# Mutating a nanobody against a bacterial TetR-type protein

The target was a bacterial HTH tetR-type domain-containing protein.

Target sequence: MTLLNVAEPKPTRKGQASNAEVFRSAARLMVKKGYGGTSISDIAQAVGMTKAGLYHHIAGKQDLLFQILQHAHDEMERLVIEPAKQMGDPEHRLIEITRRHVRGILDGGLEFTLLYRERHHLDDAQQETIALRTRAYLALVGATLQELAMEGKLRDLDIQIGTIHLLKTISGIADWYPMFSEINEDHLVEQTVNFGLSAVLKR

Starting nanobody, numbered sequentially: EVQLVESGGGQVETGGSLRLSCQASGSVSEISIMAWFRQRPGKEREFVATIRPLIDRTTYGSSVKGRFTISRDNAKSTVYLQMNSLKPEDTAVYYCYAWTFTSQSWGQGTQVTVSS

In silico complex, binder last:
Amino acid sequence: MTLLNVAEPKPTRKGQASNAEVFRSAARLMVKKGYGGTSISDIAQAVGMTKAGLYHHIAGKQDLLFQILQHAHDEMERLVIEPAKQMGDPEHRLIEITRRHVRGILDGGLEFTLLYRERHHLDDAQQETIALRTRAYLALVGATLQELAMEGKLRDLDIQIGTIHLLKTISGIADWYPMFSEINEDHLVEQTVNFGLSAVLKR
Amino acid sequence: EVQLVESGGGQVETGGSLRLSCQASGSVSEISIMAWFRQRPGKEREFVATIRPLIDRTTYGSSVKGRFTISRDNAKSTVYLQMNSLKPEDTAVYYCYAWTFTSQSWGQGTQVTVSS
Repeated sequence: MTLLNVAEPKPTRKGQASNAEVFRSAARLMVKKGYGGTSISDIAQAVGMTKAGLYHHIAGKQDLLFQILQHAHDEMERLVIEPAKQMGDPEHRLIEITRRHVRGILDGGLEFTLLYRERHHLDDAQQETIALRTRAYLALVGATLQELAMEGKLRDLDIQIGTIHLLKTISGIADWYPMFSEINEDHLVEQTVNFGLSAVLKR
Repeated sequence: EVQLVESGGGQVETGGSLRLSCQASGSVSEISIMAWFRQRPGKEREFVATIRPLIDRTTYGSSVKGRFTISRDNAKSTVYLQMNSLKPEDTAVYYCYAWTFTSQSWGQGTQVTVSS
């Protein structure tokens, strides 16, 4: 069962929302009220569906959380990972990974980033699926740092720890940016790129 | 963890060719970088070539670019270094290297000697 196939009803009195909009609305609610504090009825109301209508798309709240986190990873794949794989130069690749990841958070990915903390509510198989995707992204970024080290461009640092710090710096924007939203988004993107590269590159 | 075994070293005349092989075993699905390094007599270990399976890219050290080619056979978990137009300066112990996010592995090395 996919939300795309059942989330595209024939034209009716109900409004049409894209899967991304449905997921964003549900994620926003779960972030605001917590996973445990959010009911299926709350979610249905927030996305403009009946409870029965929502159950045509999902098997329950846990399934919805899994689908939201999978969607967030699919967006990372499309916007960040796939373009990065086309970039042969590791410095350019690191710049673009950072830029595109920060932009993705700011362009509607903020709640998805925060909701990742709720993944422990998933069952073991679902958690492993999400963990595999997270580890794959870590490996891509870490390999990029290792390539820079082999070219003599990396500071003397532990690649695994440096990779984790860089990605936590990026994802941490979701935690604090709402409190400082007067900061211009383009400026934040470029400052984060400069900060992250200065932390790992020589000079 | 990944284990690496090199083969294919030996002696060859200037202008000749050799093909080195590096077979990987263990956690081979986790390998993000395979590379060749070399240590010439009296010198420190230096980068020769790398292959990056995740992004399907290869990179070469300036002294070997155009003469050496790195390639892989995923079915055999093996990486090759085709060395053409060999020079006496290429005489070295050649080491296979594998990187995963959690570990690094080196082969034991294979000797390449290029005679005048």

Every structure and binding outcome here is a prediction from a modeled interface, not a measurement.

## Trial 1: L54V+I55P+F101M

The model suggested that L54V+I55P+F101M left affinity lower than before, so the starting nanobody remained the working design. Binder Phe101 had covered target Leu138, Ala139, Gly142, Gln160 and Thr163; methionine lost the first two. Val54 gave up a faint contact with target Leu140, while Pro55 still met target Lys85. A flexible chain may cover this helical surface less well than a ring, though F101M was not tested alone.

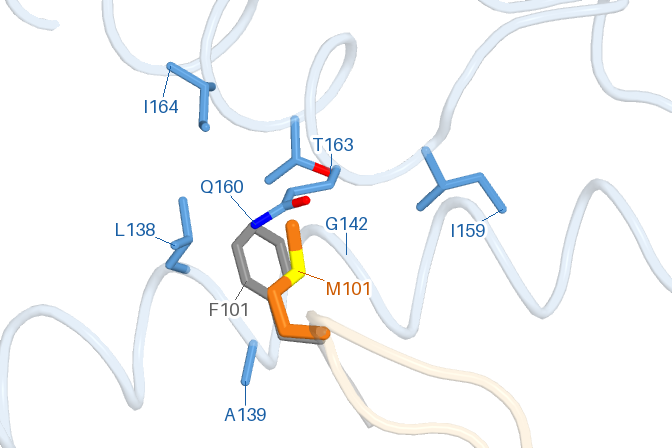
F101M near target Leu138, Ala139 and Thr163, with the old side chain gray, the new one orange and target residues blue. In every panel, a dashed line is a polar contact in that particular model; some don't hold up in repeat predictions, and the text doesn't count them.

## Trial 2: R52K+R57H+Y97F

The R52K+R57H+Y97F variant was expected to bind more strongly, and became the working design. Binder Lys52 kept the salt bridge to target Glu147 and, in this model, avoided arginine's closeness to the positive target Arg93. His57 lost a hydrogen bond to the backbone of target Gln86, and Phe97 lost one to target Gln146. Counting hydrogen bonds would have been misleading here.

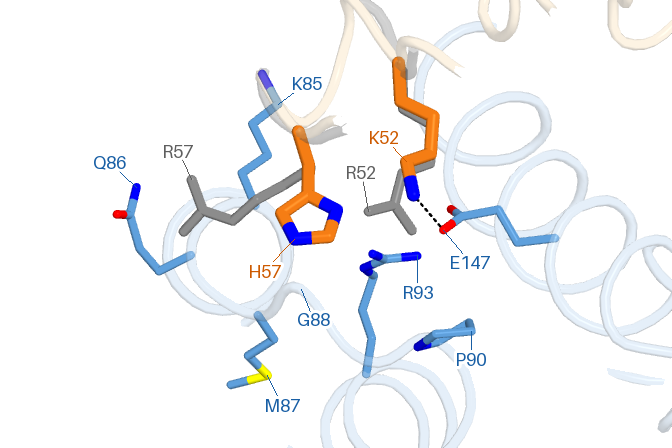
R52K and R57H near target Gln86, Gly88, Arg93 and Glu147.

## Trial 3: A35I

As for A35I, the binder ended up with worse predicted binding, and alanine stayed. Ile35 pressed against target Met150, which alanine had only grazed, but binder Ile33 and Phe37 lost their contacts with that methionine. The branched side chain probably crowded an already well-fitted spot.

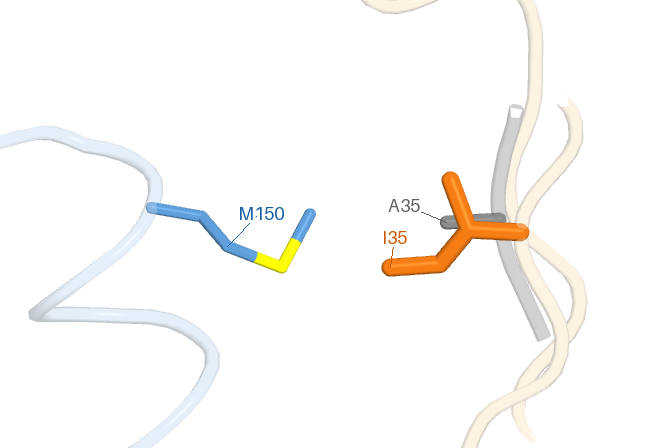
A35I beside target Met150.

## Trial 4: I33H+T50W+F101I

I33H+T50W+F101I pushed predicted binding sharply downward and was dropped. The variant could not be placed reliably, so its contacts were unknown. Binder Ile33 and Thr50 had both rested on target Met150, where polar histidine and bulky tryptophan might fit poorly. Phe101's broad ring was lost too.

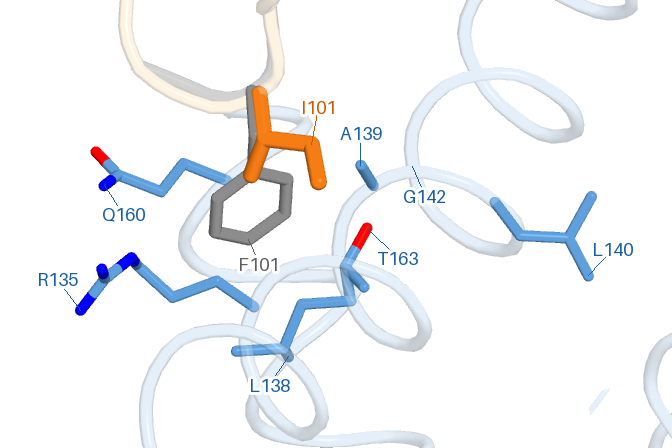
F101I, laid onto the earlier design's pose, near target Leu138, Gly142 and Thr163.

## Trial 5: I33M+T50V+L54V

The model suggested that I33M+T50V+L54V lowered affinity, and the working design stood. Binder Met33 added target Glu147 to its contacts, Val50 stayed on target Met150, and Phe101 gained target Ile164. Val54 lost light contacts with target Ala139 and Leu140. Both variants carrying L54V fared worse, hinting that leucine's reach mattered, but the contacts did not settle the cause.

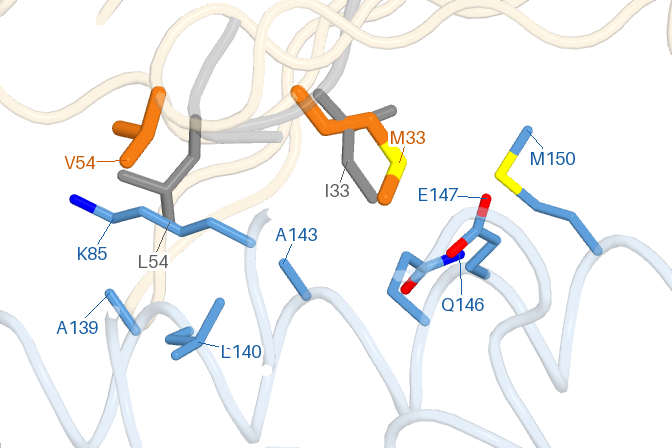
I33M and L54V near target Ala139, Leu140, Glu147 and Met150.

## Trial 6: I55R+W99N+T102S

The I55R+W99N+T102S variant was expected to bind far more weakly and was set aside. No dependable pose emerged. Binder Trp99 had lain across target Gly142 and Ala143 and hydrogen-bonded to Gln146. Such small residues leave a helix face open to a flat ring, which asparagine probably could not replace, though the other mutations may have contributed.

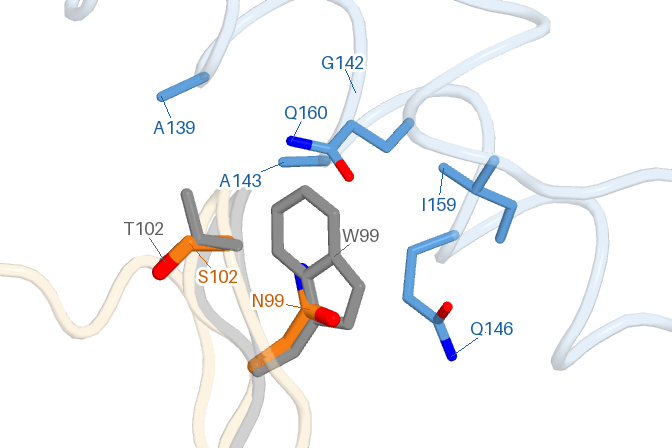
W99N and T102S, laid onto the earlier design's pose, near target Gly142, Gln146 and Gln160.

## Trial 7: S32T+T50K+I55M

With S32T+T50K+I55M, predicted binding ended up far worse, and nothing was kept. The model found no convincing arrangement. Binder Thr50 had touched the hydrophobic target Met150, an awkward neighbor for charged lysine. That possible cost could not be separated from changing Ser32, near target Ala139, or Ile55, against target Lys85.

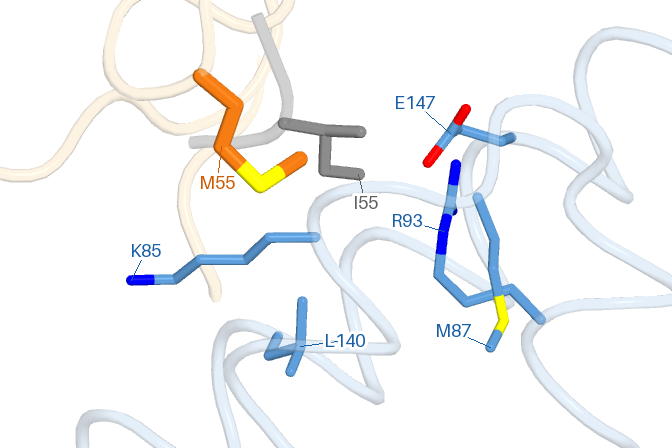
I55M near target Lys85, Met87 and Arg93.

## Trial 8: S32I+W99F+F101H

S32I+W99F+F101H drove predicted binding steeply down and was discarded. Its pose was too uncertain to read. Phenylalanine at binder position 99 lacked the ring nitrogen needed to bond with target Gln146, and His101 was smaller and more polar than phenylalanine. Simply keeping both positions aromatic did not protect this variant.

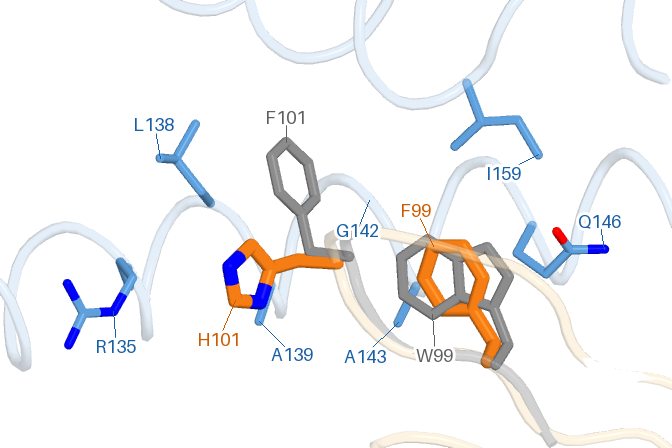
W99F and F101H near target Leu138, Gly142 and Gln146.

## Trial 9: I33L+H57R+Q104N

The model suggested that I33L+H57R+Q104N left affinity about where it was, so the working design did not change. Binder Arg57 hydrogen-bonded to the backbone of target Lys85 and Gln86, while Leu33 lost target Ala143 and Gln146, keeping only Met150. Asn104 remained marginal, and binder Phe97, Trp99 and Phe101 gained some packing. Gains and losses may have canceled.

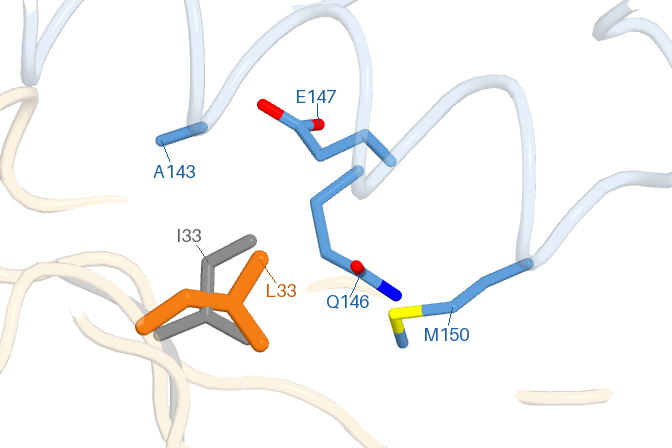
I33L near target Ala143, Gln146 and Met150.

## Trial 10: A35P+I55H+F101Y

The A35P+I55H+F101Y variant was predicted to bind much more weakly and was not retained. Without a trustworthy pose, the cause remained open. Proline at binder position 35 could have disturbed a beta strand, His55 put a polar ring where isoleucine had met target Lys85, and Tyr101 added a hydroxyl that might have lacked a partner.

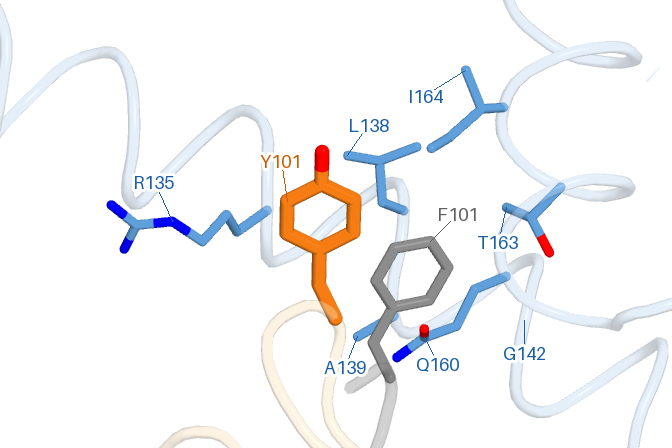
F101Y near target Leu138, Thr163 and Ile164.

## Trial 11: H57R

As for H57R alone, the binder ended up with better predicted binding, and arginine returned to the working design. Like histidine, it lay against target Gly88, but it also hydrogen-bonded to the backbone of target Gln86. A long donor suits a loop's exposed carbonyls. This implied that trial 2 had improved despite R57H, and that I33L+Q104N had offset arginine's benefit in trial 9.

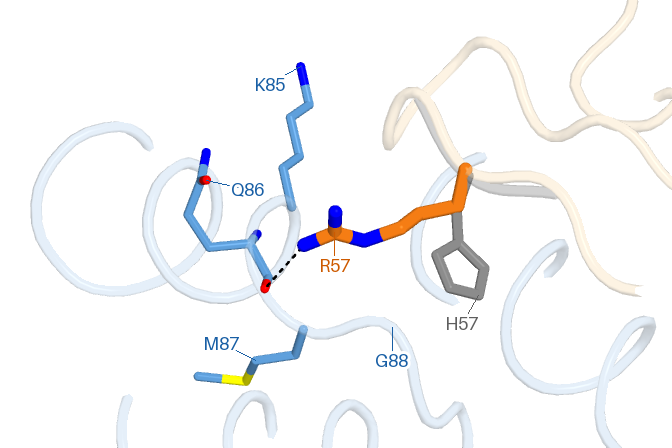
H57R beside target Lys85, Gln86, Met87 and Gly88.

## Trial 12: S32A+F97Y+T102L

S32A+F97Y+T102L pushed predicted binding downward and was dropped. Binder Tyr97 regained its hydrogen bond to target Gln146, while Ala32 and Leu102 only brushed the target. As in trial 2, the design with Phe97 fared better. Perhaps the bond did not repay the cost of stripping water from the hydroxyl, though neither trial isolated it.

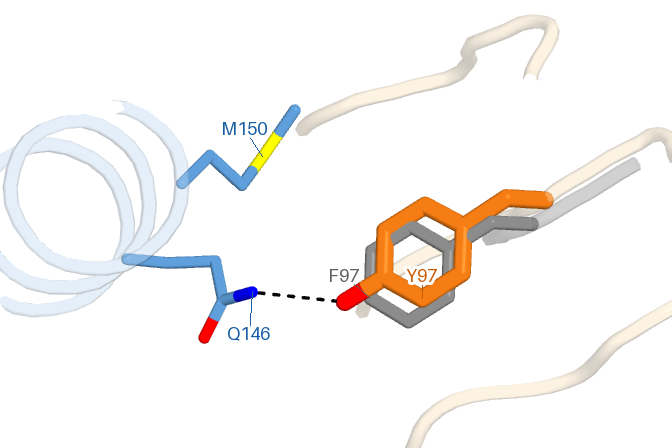
F97Y near target Gln146 and Met150.

## Trial 13: M34V+K52N+P53L

The model suggested that M34V+K52N+P53L raised affinity, and all three mutations entered the working design. Binder Lys52 had formed a salt bridge with target Glu147 but, in the latest model, also sat near target Arg93. Neutral Asn52 hydrogen-bonded to Glu147, plausibly avoiding that repulsion.

Val34 and Leu53 made no steady target contact but may have adjusted the loops. Binder Ile33, Trp99 and Phe101 gained target Glu147, Ile159 and Ile164, respectively, while Ile55 lost target Arg93. No single mutation could be credited.

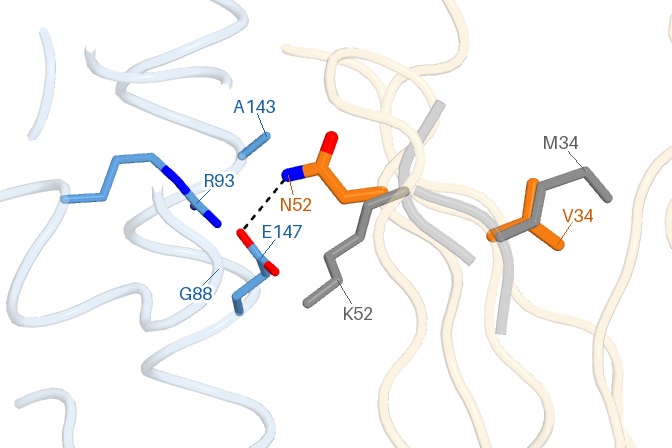
K52N and M34V, shown with target Arg93, Ala143 and Glu147.

## Trial 14: S32M+W99T+F101L

The S32M+W99T+F101L variant was expected to bind more weakly and was set aside. Binder Thr99 touched only target Gln146, without tryptophan's hydrogen bond, and Leu101 kept only target Leu138 and Gln160. Met32 spread over target Ala139, Gly142 and Ala143, but apparently could not make up for two missing rings.

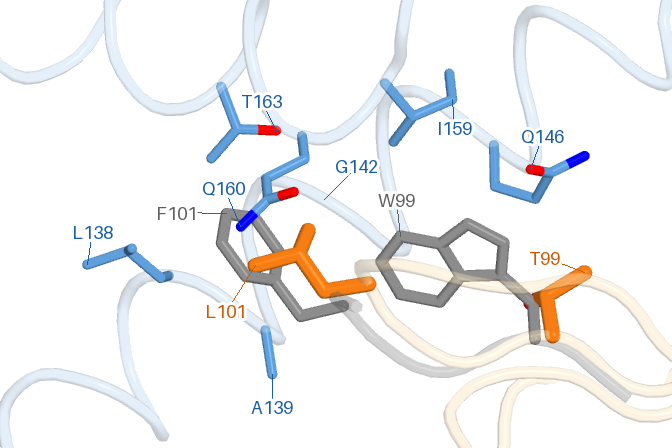
F101L and W99T near target Leu138, Gly142, Gln146 and Gln160.

## Trial 15: I33L+N52M+R57D

With I33L+N52M+R57D, predicted binding ended up far worse, and the working design stood. Binder Met52 left target Glu147 for Leu140 and Ala143, forfeiting a hydrogen bond, and Leu33 traded target Ala143 for Met150. Asp57 formed a salt bridge with target Arg93 but also approached the negative Glu147. With opposite target charges so close together, attracting one probably meant repelling the other.

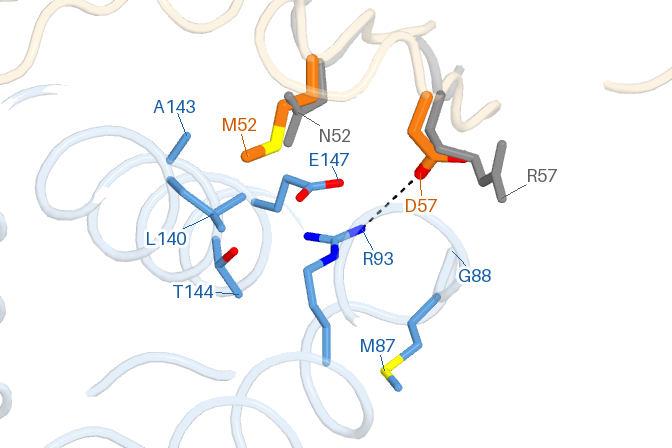
R57D and N52M near target Arg93, Leu140 and Glu147.

## Trial 16: I55R

I55R moved predicted binding downward, so isoleucine stayed. Binder Arg55 kept contact with target Lys85 and added hydrogen bonds to the backbone there and at Met87. However, it approached target Arg93, and binder Arg57 lost target Gly88. Repulsion and the disturbed neighbor probably outweighed the new bonds.

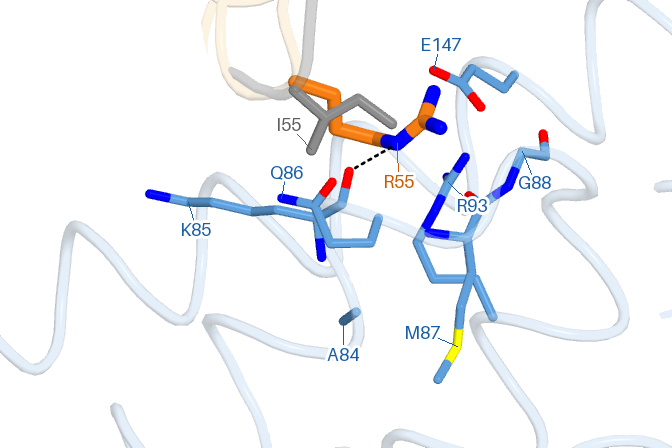
I55R near target Lys85, Met87, Gly88 and Arg93.

## What this target wants from a binder

The best design came from trial 13. It differed from the start by M34V+R52N+P53L+Y97F and was predicted to bind far better, with a confidently modeled interface.

Final sequence: EVQLVESGGGQVETGGSLRLSCQASGSVSEISIVAWFRQRPGKEREFVATINLLIDRTTYGSSVKGRFTISRDNAKSTVYLQMNSLKPEDTAVYYCFAWTFTSQSWGQGTQVTVSS

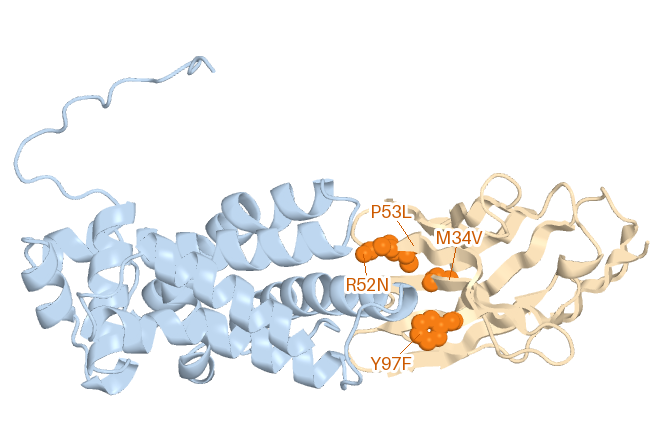
The final complex, with the target pale blue, the binder pale orange and side chains that differ from the start as orange spheres.

The predictions favored large rings against the target's helices: binder Trp99 over Gly142, Ala143 and Gln146, and binder Phe101 between Leu138 and Ile164. Every variant replacing either fared worse, though always alongside other mutations. Around target Gln146 and Met150, they favored close packing from binder Ile33, Phe37, Thr50 and, tentatively, Phe97, with position 35 left as alanine.

Near the target's charged residues, the predictions favored a neutral hydrogen-bonding partner for Glu147 at binder position 52, hydrophobic Leu54 and Ile55, and Arg57 reaching the target loop. They argued against crowding target Met150, shrinking the binder's rings, or adding charge beside target Arg93 and Glu147, even when it brought a new hydrogen bond or salt bridge.